Target: tail terminator from Weaselvirus (the sequence may be one domain of it): MGLLSTARQDIKETLEQNGIKAVGYNEDNILAPVAIIVPDEMYILPPANKQKMNQLNVGISVLVVASRGLKDKHADELDDLIEKVVLLLDEFMDIDYVTGPGKVSIKSQDHLGAVIHVQYQIKIGGSN

Starting binder, a nanobody: EVQLVESGGGLVQAGGSLRLSCVASGITSSSYEMAWYRQPPGNERDWVATIIDDVTIYADSVKGRFTVSRDNAKNTLYLQMNSLEPEDTATYYCWDYFNRIWGQGTLVTVSS

Predicted starting complex, target first:
Amino acid sequence: MGLLSTARQDIKETLEQNGIKAVGYNEDNILAPVAIIVPDEMYILPPANKQKMNQLNVGISVLVVASRGLKDKHADELDDLIEKVVLLLDEFMDIDYVTGPGKVSIKSQDHLGAVIHVQYQIKIGGSN
Amino acid sequence: EVQLVESGGGLVQAGGSLRLSCVASGITSSSYEMAWYRQPPGNERDWVATIIDDVTIYADSVKGRFTVSRDNAKNTLYLQMNSLEPEDTATYYCWDYFNRIWGQGTLVTVSS
Repeated sequence: MGLLSTARQDIKETLEQNGIKAVGYNEDNILAPVAIIVPDEMYILPPANKQKMNQLNVGISVLVVASRGLKDKHADELDDLIEKVVLLLDEFMDIDYVTGPGKVSIKSQDHLGAVIHVQYQIKIGGSN
Repeated sequence: EVQLVESGGGLVQAGGSLRLSCVASGITSSSYEMAWYRQPPGNERDWVATIIDDVTIYADSVKGRFTVSRDNAKNTLYLQMNSLEPEDTATYYCWDYFNRIWGQGTLVTVSS
């Protein structure tokens, strides 16, 4: 069980328990509206406080995608999805920044989407 | 240390095309997420497009005209800019989210 895999699973479970469909990036049958959890490589970033150098900072991008279409109702849907995801993830992760709104093509269909960037801290040496 | 170097900027007439490159050095692979930003003269830096692995997302102002791609074997991010307009005049920067690094920028000037 990898530490990054656990972080992605925590995000997925949190979102799904709150009515937001969440999938991994490489799934073939992605149906919007959805949150796509993009795995980043595990890396060590200095914490804001150098006295906590026993932690891994893991960057994870969550791509939120509204239902197919580019109308005002889809923009409203995306705004609502961004807010819900940010509020849910802020409870146990650091919200870094959000990119978008913008246009995403999924299976040759246009959607509105945004990228929510979060950081997740994992203690070094905490694994079994 | 990772460094990003943009190239391919220049002067072009409206309706023309340019292809920008952003070459990463000091790493064996780019992060999953990279982006293009631009800073028009006298203005703040604006987001243009993001690529996450193979998925791209574009600002409304460039949709249908700009295409992001990358070649991980060459550690290079590309921005193909077509149907250029004077409003596209800016210094273009690449951004590597994983490494938190900006390039130095490449200037694009679009004349009427």

Residues are numbered sequentially along each chain. The structures and the changes in binding described here are all computed by a model; none has been measured.

### Mutant 1: I52V/F98W

Two edits come together. In CDR2, the binder's Ile52 packs against the target's Val38 and Val115. In CDR3, Phe98 lies against the target's Glu41 and Tyr43. I52V trims the first side chain and F98W enlarges the second.

Carrying I52V/F98W, the complex with the target appears far less stable than the starting design in the prediction, so neither edit is kept. The model finds no placement of the mutant it trusts, so the new contacts can't be read and the blame can't be divided.

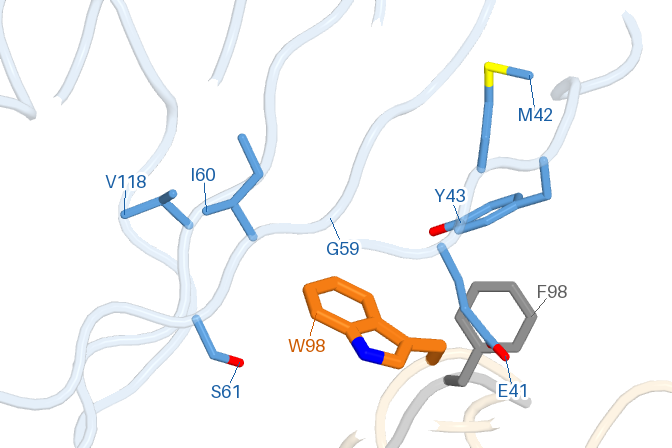
F98W in close-up, with the old side chain in gray, the new one in orange and target residues including Glu41, Met42 and Tyr43 in blue. In every panel, a dashed line is a polar contact in that particular model; the text follows the consensus of the predictions, so the two can differ.

### Mutant 2: Y97R/R100K

Both edits fall in CDR3. The binder's Tyr97 hydrogen-bonds to the target's Asp96 and packs on the target's Tyr97 and His117. Arg100 forms a salt bridge with Asp96. Y97R brings in a positive charge, while R100K keeps one.

According to the prediction, Y97R/R100K makes the binder much worse at holding the target, and the starting design stays in place. Again the modelled placement is too uncertain to interpret. Lysine preserves the charge at 100, so loss of charge there is not an obvious explanation.

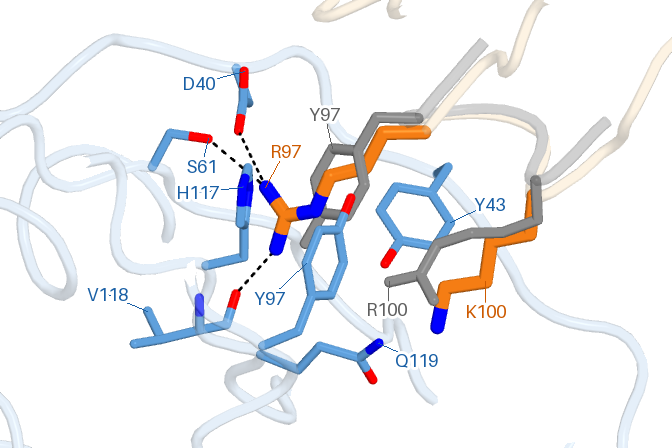
Y97R and R100K in close-up, near the target's Asp40, Tyr97 and His117.

### Mutant 3: E33T/T50V

The binder's Glu33, in CDR1, hydrogen-bonds to the target's Ser61 and His117 and packs on His117. Thr50, in CDR2, only grazes the target's Thr99. E33T removes a charge; T50V swaps a polar side chain for a greasy one of similar size.

Predicted affinity drops sharply, and the starting design is retained. No reliable pose emerges. Threonine is shorter than glutamate and uncharged, so it may fail to replace Glu33's polar contacts, but T50V could share the blame.

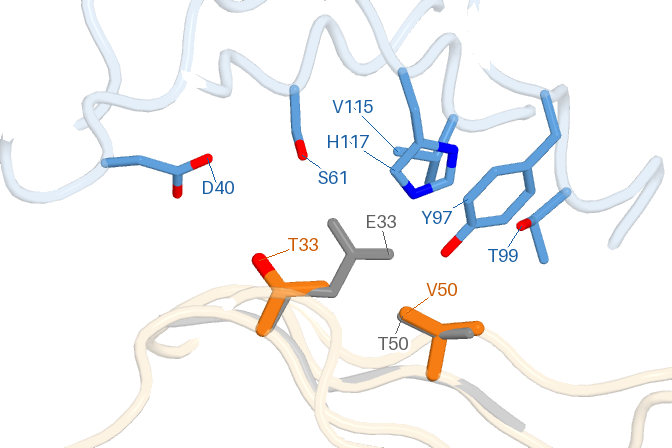
E33T and T50V laid onto the earlier design's pose, near the target's Ser61, Thr99 and His117.

### Mutant 4: Y32L/Y97N

In CDR1, the binder's Tyr32 packs on the target's Pro39. In CDR3, its Tyr97 has the contacts already described, with the target's Asp96, Tyr97 and His117. Y32L gives a smaller, fully greasy side chain, and Y97N a small polar one.

Carrying Y32L/Y97N, the complex with the target appears more stable than the starting design, by prediction. Both edits are carried forward. Leu32 now packs on Val38 as well as Pro39, and Asn97 hydrogen-bonds to the target's Tyr97. A greasy leucine probably suits that nonpolar pair, though the pair of edits doesn't show how much each contributes.

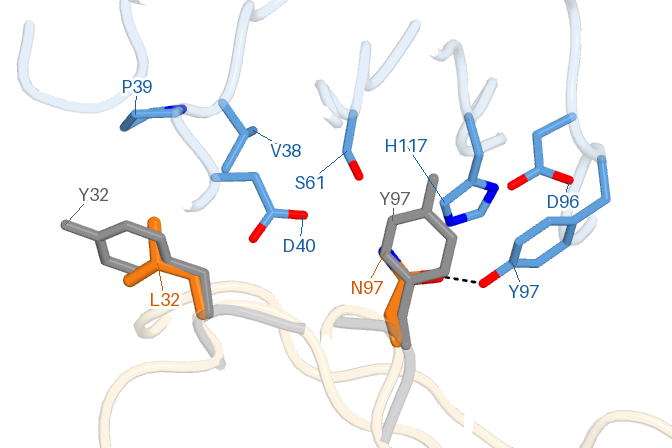
Y32L and Y97N in close-up, near the target's Val38, Pro39 and Tyr97.

### Mutant 5: T50I

This single edit returns to CDR2. The binder's Thr50 still makes only slight contact with the target's Thr99, and isoleucine is larger and greasier.

According to the prediction, T50I makes the binder much worse at holding the target; the best design so far is unchanged. Ile50 does pack on Thr99, Val55 gains Leu63, and Asn97 gains a hydrogen bond to Asp40. But Trp95 loses its hydrogen bond to the target's Tyr97, and Glu33 ends up near Asp40, another negative charge. The added bulk may be disturbing neighboring contacts.

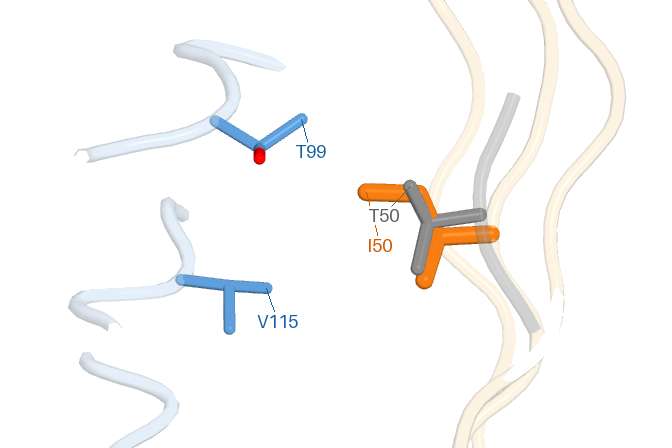
T50I in close-up, beside the target's Thr99 and Val115.

### Mutant 6: R100D

The binder's Arg100, in CDR3, forms a salt bridge with the target's Asp96. R100D reverses the charge at this position.

The predicted affinity falls by a large margin, and the edit is dropped. The modelled binder takes up a different pose, in which Asp100 has no steady contact with the target. The likely reason is simple: two negative charges repel, so aspartate cannot stand in for arginine opposite Asp96.

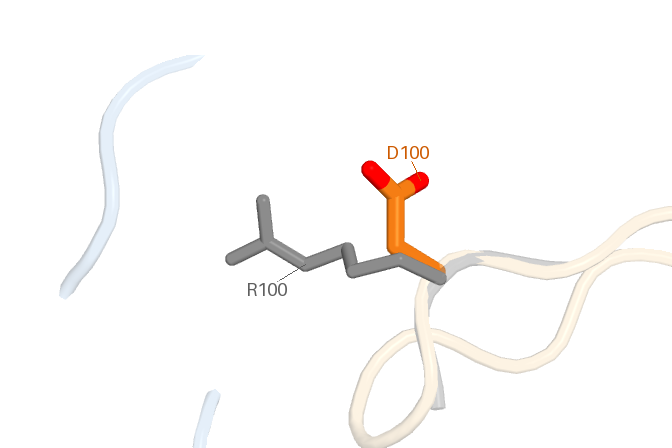
R100D, with the old binder laid onto the new pose and no target residue close enough to be drawn.

### Mutant 7: F98N

In the best design so far, the binder's Phe98 packs on the target's Glu41, Met42 and Tyr43, at the edge of CDR3's reach. F98N replaces the aromatic ring with a small polar side chain.

Carrying F98N, the complex with the target appears about as stable as the best design so far, on the model's estimate, and the edit is not kept. Asn98 packs on Glu41 and hydrogen-bonds to it, but gives up Met42 and Tyr43. Polar contact gained may roughly offset greasy contact lost.

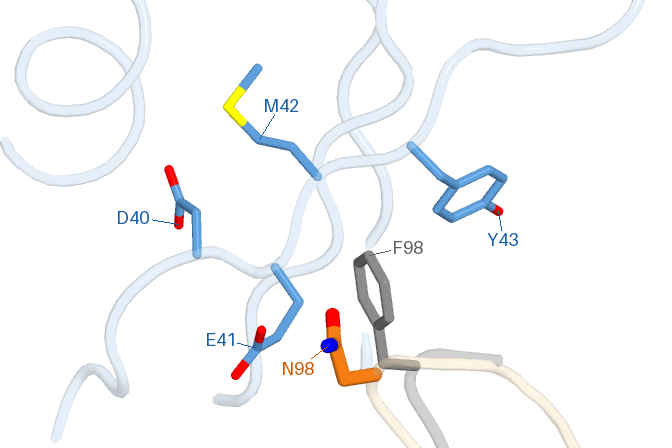
F98N in close-up, near the target's Glu41, Met42 and Tyr43.

### Mutant 8: I57V

The binder's Ile57, in CDR2, packs on the target's Leu63, Gly102 and Val104. I57V keeps the greasy character but shortens the side chain.

According to the prediction, I57V makes the binder worse at holding the target, so isoleucine stays. Val57 still packs on Gly102 and Val104 but loses Leu63, and elsewhere Leu32 loses Pro39. The smaller side chain probably fills this nonpolar patch less well.

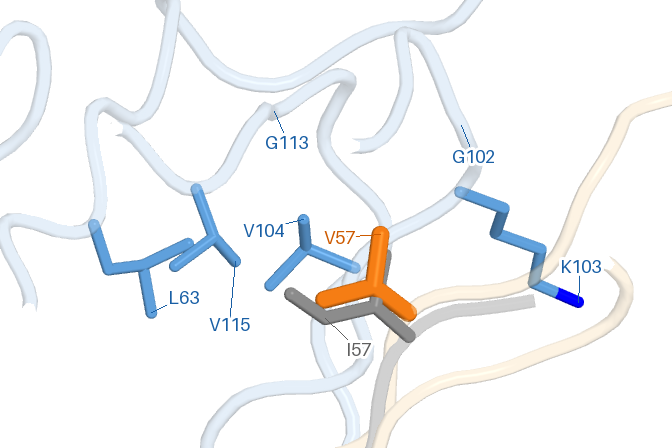
I57V in close-up, near the target's Leu63, Gly102 and Val104.

### Mutant 9: D53N/Y58F

Both edits are in CDR2. The binder's Asp53 packs on the target's Tyr25, and Tyr58 pairs backbone to backbone with Lys103. D53N removes a charge; Y58F removes a hydroxyl.

Predicted affinity goes down, and neither edit is adopted. Yet Asn53 still packs on Tyr25, and Phe58 keeps the backbone hydrogen bond, which doesn't depend on its side chain. The listed contacts don't explain the loss, nor do they show which edit causes it.

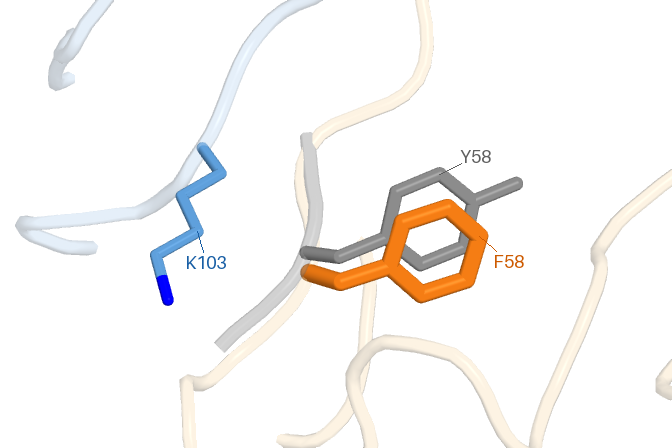
Y58F in close-up, beside the target's Lys103.

### Mutant 10: F98K

Position 98 is edited again, still from phenylalanine, which packs on the target's Glu41, Met42 and Tyr43. F98K trades the ring for a long, positively charged side chain.

Carrying F98K, the complex with the target is predicted to be more stable than the best design so far, and the edit is carried forward. Lys98 makes only light contact with Glu41 and Tyr43, so packing can't account for the gain. A positive charge near the acidic Asp40 and Glu41 is the more plausible reason.

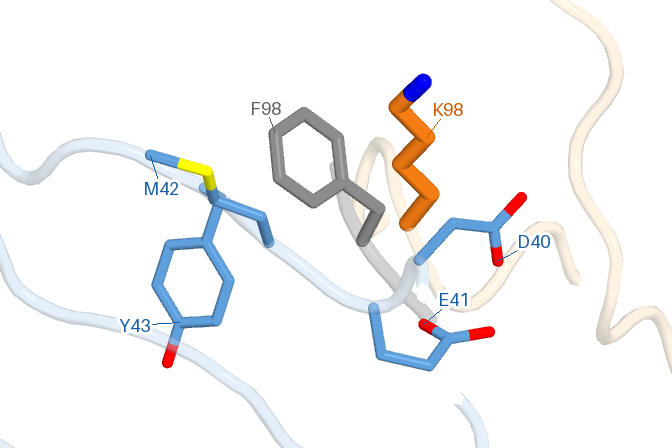
F98K in close-up, near the target's Asp40, Glu41 and Tyr43.

### Mutant 11: D54Q/N97S

The binder's Asp54, in CDR2, hydrogen-bonds to the target's Tyr25. Asn97, in CDR3, hydrogen-bonds to the target's Tyr97. D54Q neutralizes the first, and N97S shortens the second.

According to the prediction, D54Q/N97S makes the binder worse at holding the target, and both edits are set aside. Gln54 has no lasting contact, while Ser97 only brushes Tyr97 and His117. Two hydrogen bonds disappear, which probably matters, but their separate costs remain unknown.

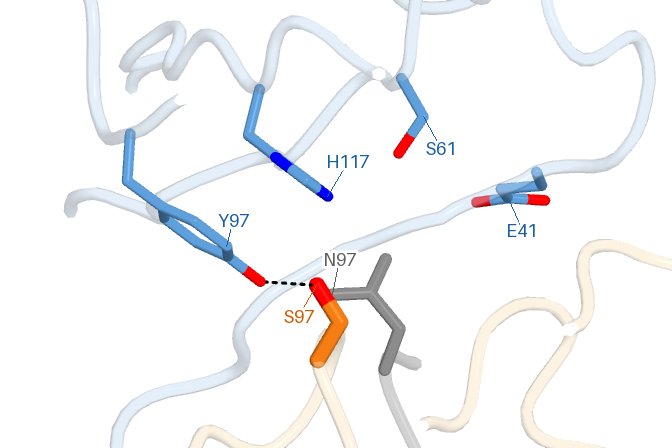
N97S in close-up, near the target's Ser61, Tyr97 and His117.

### Mutant 12: T56F/Y58E

In CDR2, the binder's Thr56 lightly touches the target's Lys103, Val104 and Ser105, and Tyr58 holds Lys103 through its backbone. T56F adds an aromatic ring, and Y58E a negative charge.

Predicted affinity stays about level, so the best design so far stands. Phe56 touches the same residues just as lightly. Glu58 keeps the backbone hydrogen bond and adds a salt bridge to Lys103, as opposite charges would suggest. Why this brings no net gain is not clear from the contacts.

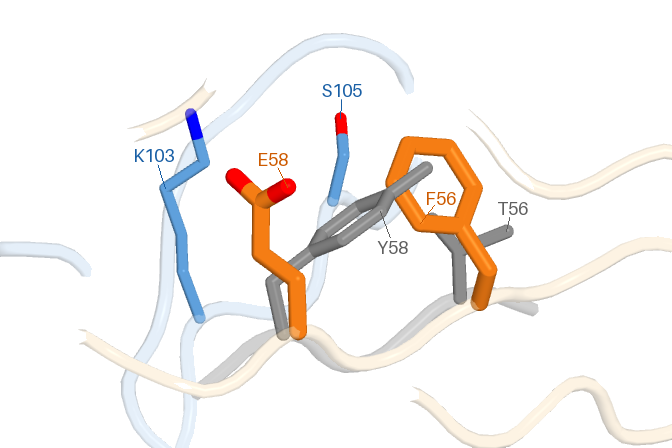
T56F and Y58E in close-up, beside the target's Lys103 and Ser105.

### Mutant 13: E33Y/D53M

The binder's Glu33 hydrogen-bonds to the target's Ser61 and His117, and Asp53 packs on Tyr25. E33Y puts a bulky aromatic in CDR1, and D53M a greasy side chain in CDR2.

Carrying E33Y/D53M, the complex with the target appears far less stable than the best design so far in the model, and the edits go no further. The placement is too doubtful to yield contacts. Losing the negative charge at 33 may contribute, but D53M is not ruled out.

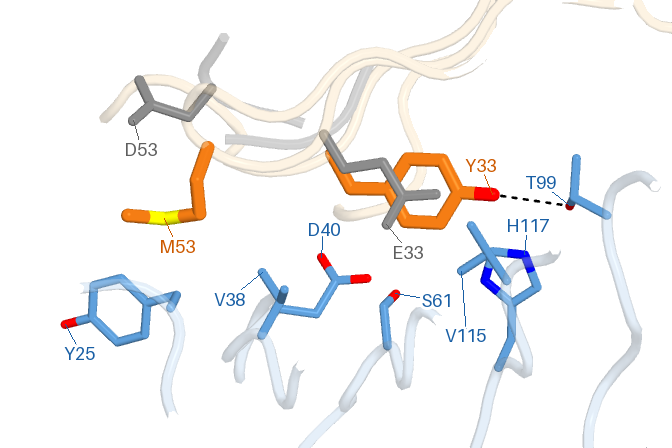
E33Y and D53M in close-up, near the target's Tyr25, Ser61 and His117.

### Mutant 14: T56K/I57T

Neighboring CDR2 residues change here. The binder's Thr56 skims the target's Lys103, Val104 and Ser105; Ile57 packs on Gly102 and Val104. T56K adds a positive charge, and I57T makes a greasy position polar.

According to the prediction, T56K/I57T makes the binder much worse at holding the target, and neither edit is kept. Lys56 has the same light contacts as before, while Thr57 keeps Val104 but loses Gly102. A smaller, more polar side chain probably suits this patch poorly, though T56K may add to the harm.

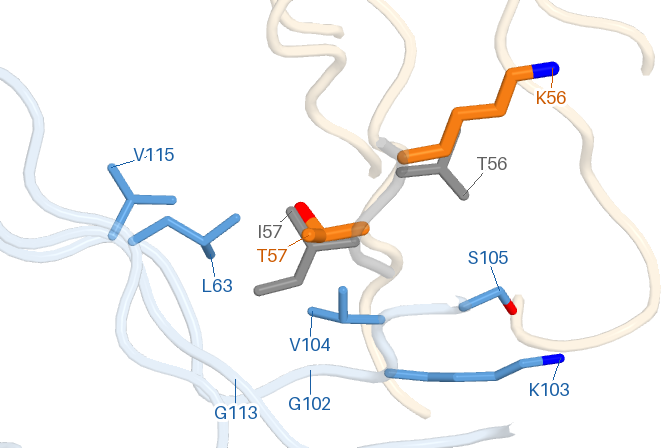
T56K and I57T in close-up, near the target's Gly102, Lys103 and Val104.

### Mutant 15: D53I/N97S

N97S returns with a different partner. The binder's Asp53 packs on the target's Tyr25, and Asn97 hydrogen-bonds to the target's Tyr97. D53I makes position 53 greasy and bulky.

The predicted affinity falls steeply, leaving the best design so far as it was. Ile53 still packs on Tyr25, and Val55 gains Leu63. Ser97, however, only grazes Ser61, Tyr97 and His117, and Lys63 no longer packs on Lys103. The lost hydrogen bond at 97 is a likely factor, but not an isolated one.

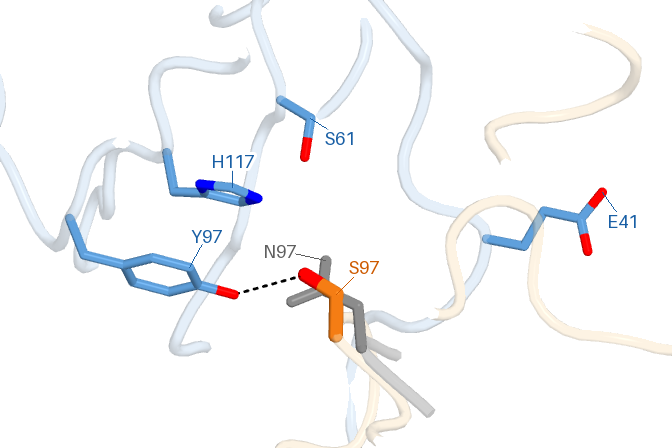
N97S in close-up, near the target's Ser61, Tyr97 and His117.

### Mutant 16: T56A

The binder's Thr56 is changed alone, from its light contact with the target's Lys103, Val104 and Ser105. T56A cuts the side chain to a single methyl group.

Carrying T56A, the complex with the target is expected to be about as stable as the best design so far, and threonine stays. Ala56 touches the same three residues, and Leu32 gains packing on Tyr25. The side chain at 56 probably contributes little.

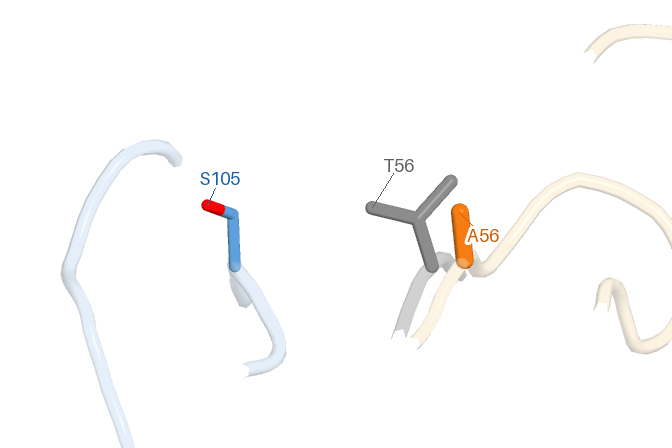
T56A in close-up, beside the target's Ser105.

### Mutant 17: D53A/V55F

The binder's Asp53 and Val55, both in CDR2, pack on the target's Tyr25. D53A leaves a small, uncharged side chain, and V55F installs a large aromatic one.

According to the prediction, D53A/V55F makes the binder better at holding the target, and both edits are carried forward. Ala53 still packs on Tyr25. Phe55 instead packs on Ile30, Ile36, Leu63 and Ile106, while Lys98 gains Asp40 and Ile52 loses Val115. The larger greasy ring probably suits that nonpolar cluster, but D53A's share is unknown.

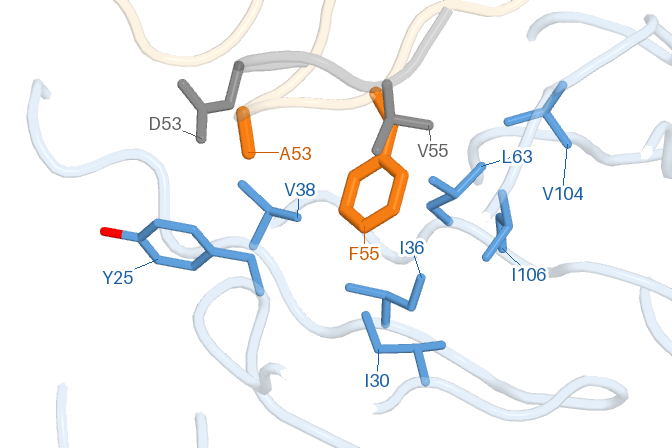
D53A and V55F in close-up, near the target's Tyr25, Ile30, Ile36, Leu63 and Ile106.

### The best design overall

The best design is the last mutant, which carries Y32L/D53A/V55F/Y97N/F98K and is predicted to bind far better than the start: EVQLVESGGGLVQAGGSLRLSCVASGITSSSLEMAWYRQPPGNERDWVATIIADFTIYADSVKGRFTVSRDNAKNTLYLQMNSLEPEDTATYYCWDNKNRIWGQGTLVTVSS

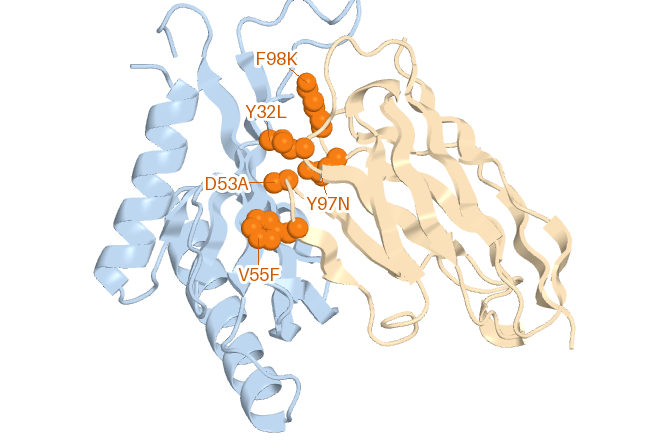
The whole final complex, with the target in pale blue, the binder in pale orange and the side chains that differ from the start as orange spheres.

### What this target wants from a binder

The predictions favor greasy side chains over the target's nonpolar surface: leucine at 32 against Tyr25 and Val38, isoleucine at 57 against Gly102 and Val104, and phenylalanine at 55 over Ile30, Ile36, Leu63 and Ile106. Shortening 57 to valine costs predicted affinity even on its own. The benefits at 32 and 55 each come with a second edit.

Around that surface, charge and polarity matter. Arginine at 100 suits Asp96, and reversing its charge is predicted to be very costly. Lysine at 98 suits the acidic stretch at Asp40 and Glu41. Asparagine at 97 reaches the target's Tyr97; serine does worse in both pairs that include it. Glutamate at 33 is best kept, since both mutants that replace it fare far worse, though never alone.

Avoid bulk at 50, where isoleucine alone is predicted to do great harm. Position 53 accepts alanine alongside V55F, while asparagine, methionine and isoleucine appear only in mutants that lose ground, each with another edit. Position 56 offers little: alanine alone changes almost nothing. Trp47, Lys63 and Trp95 also touch the target but are never varied, so their importance remains untested.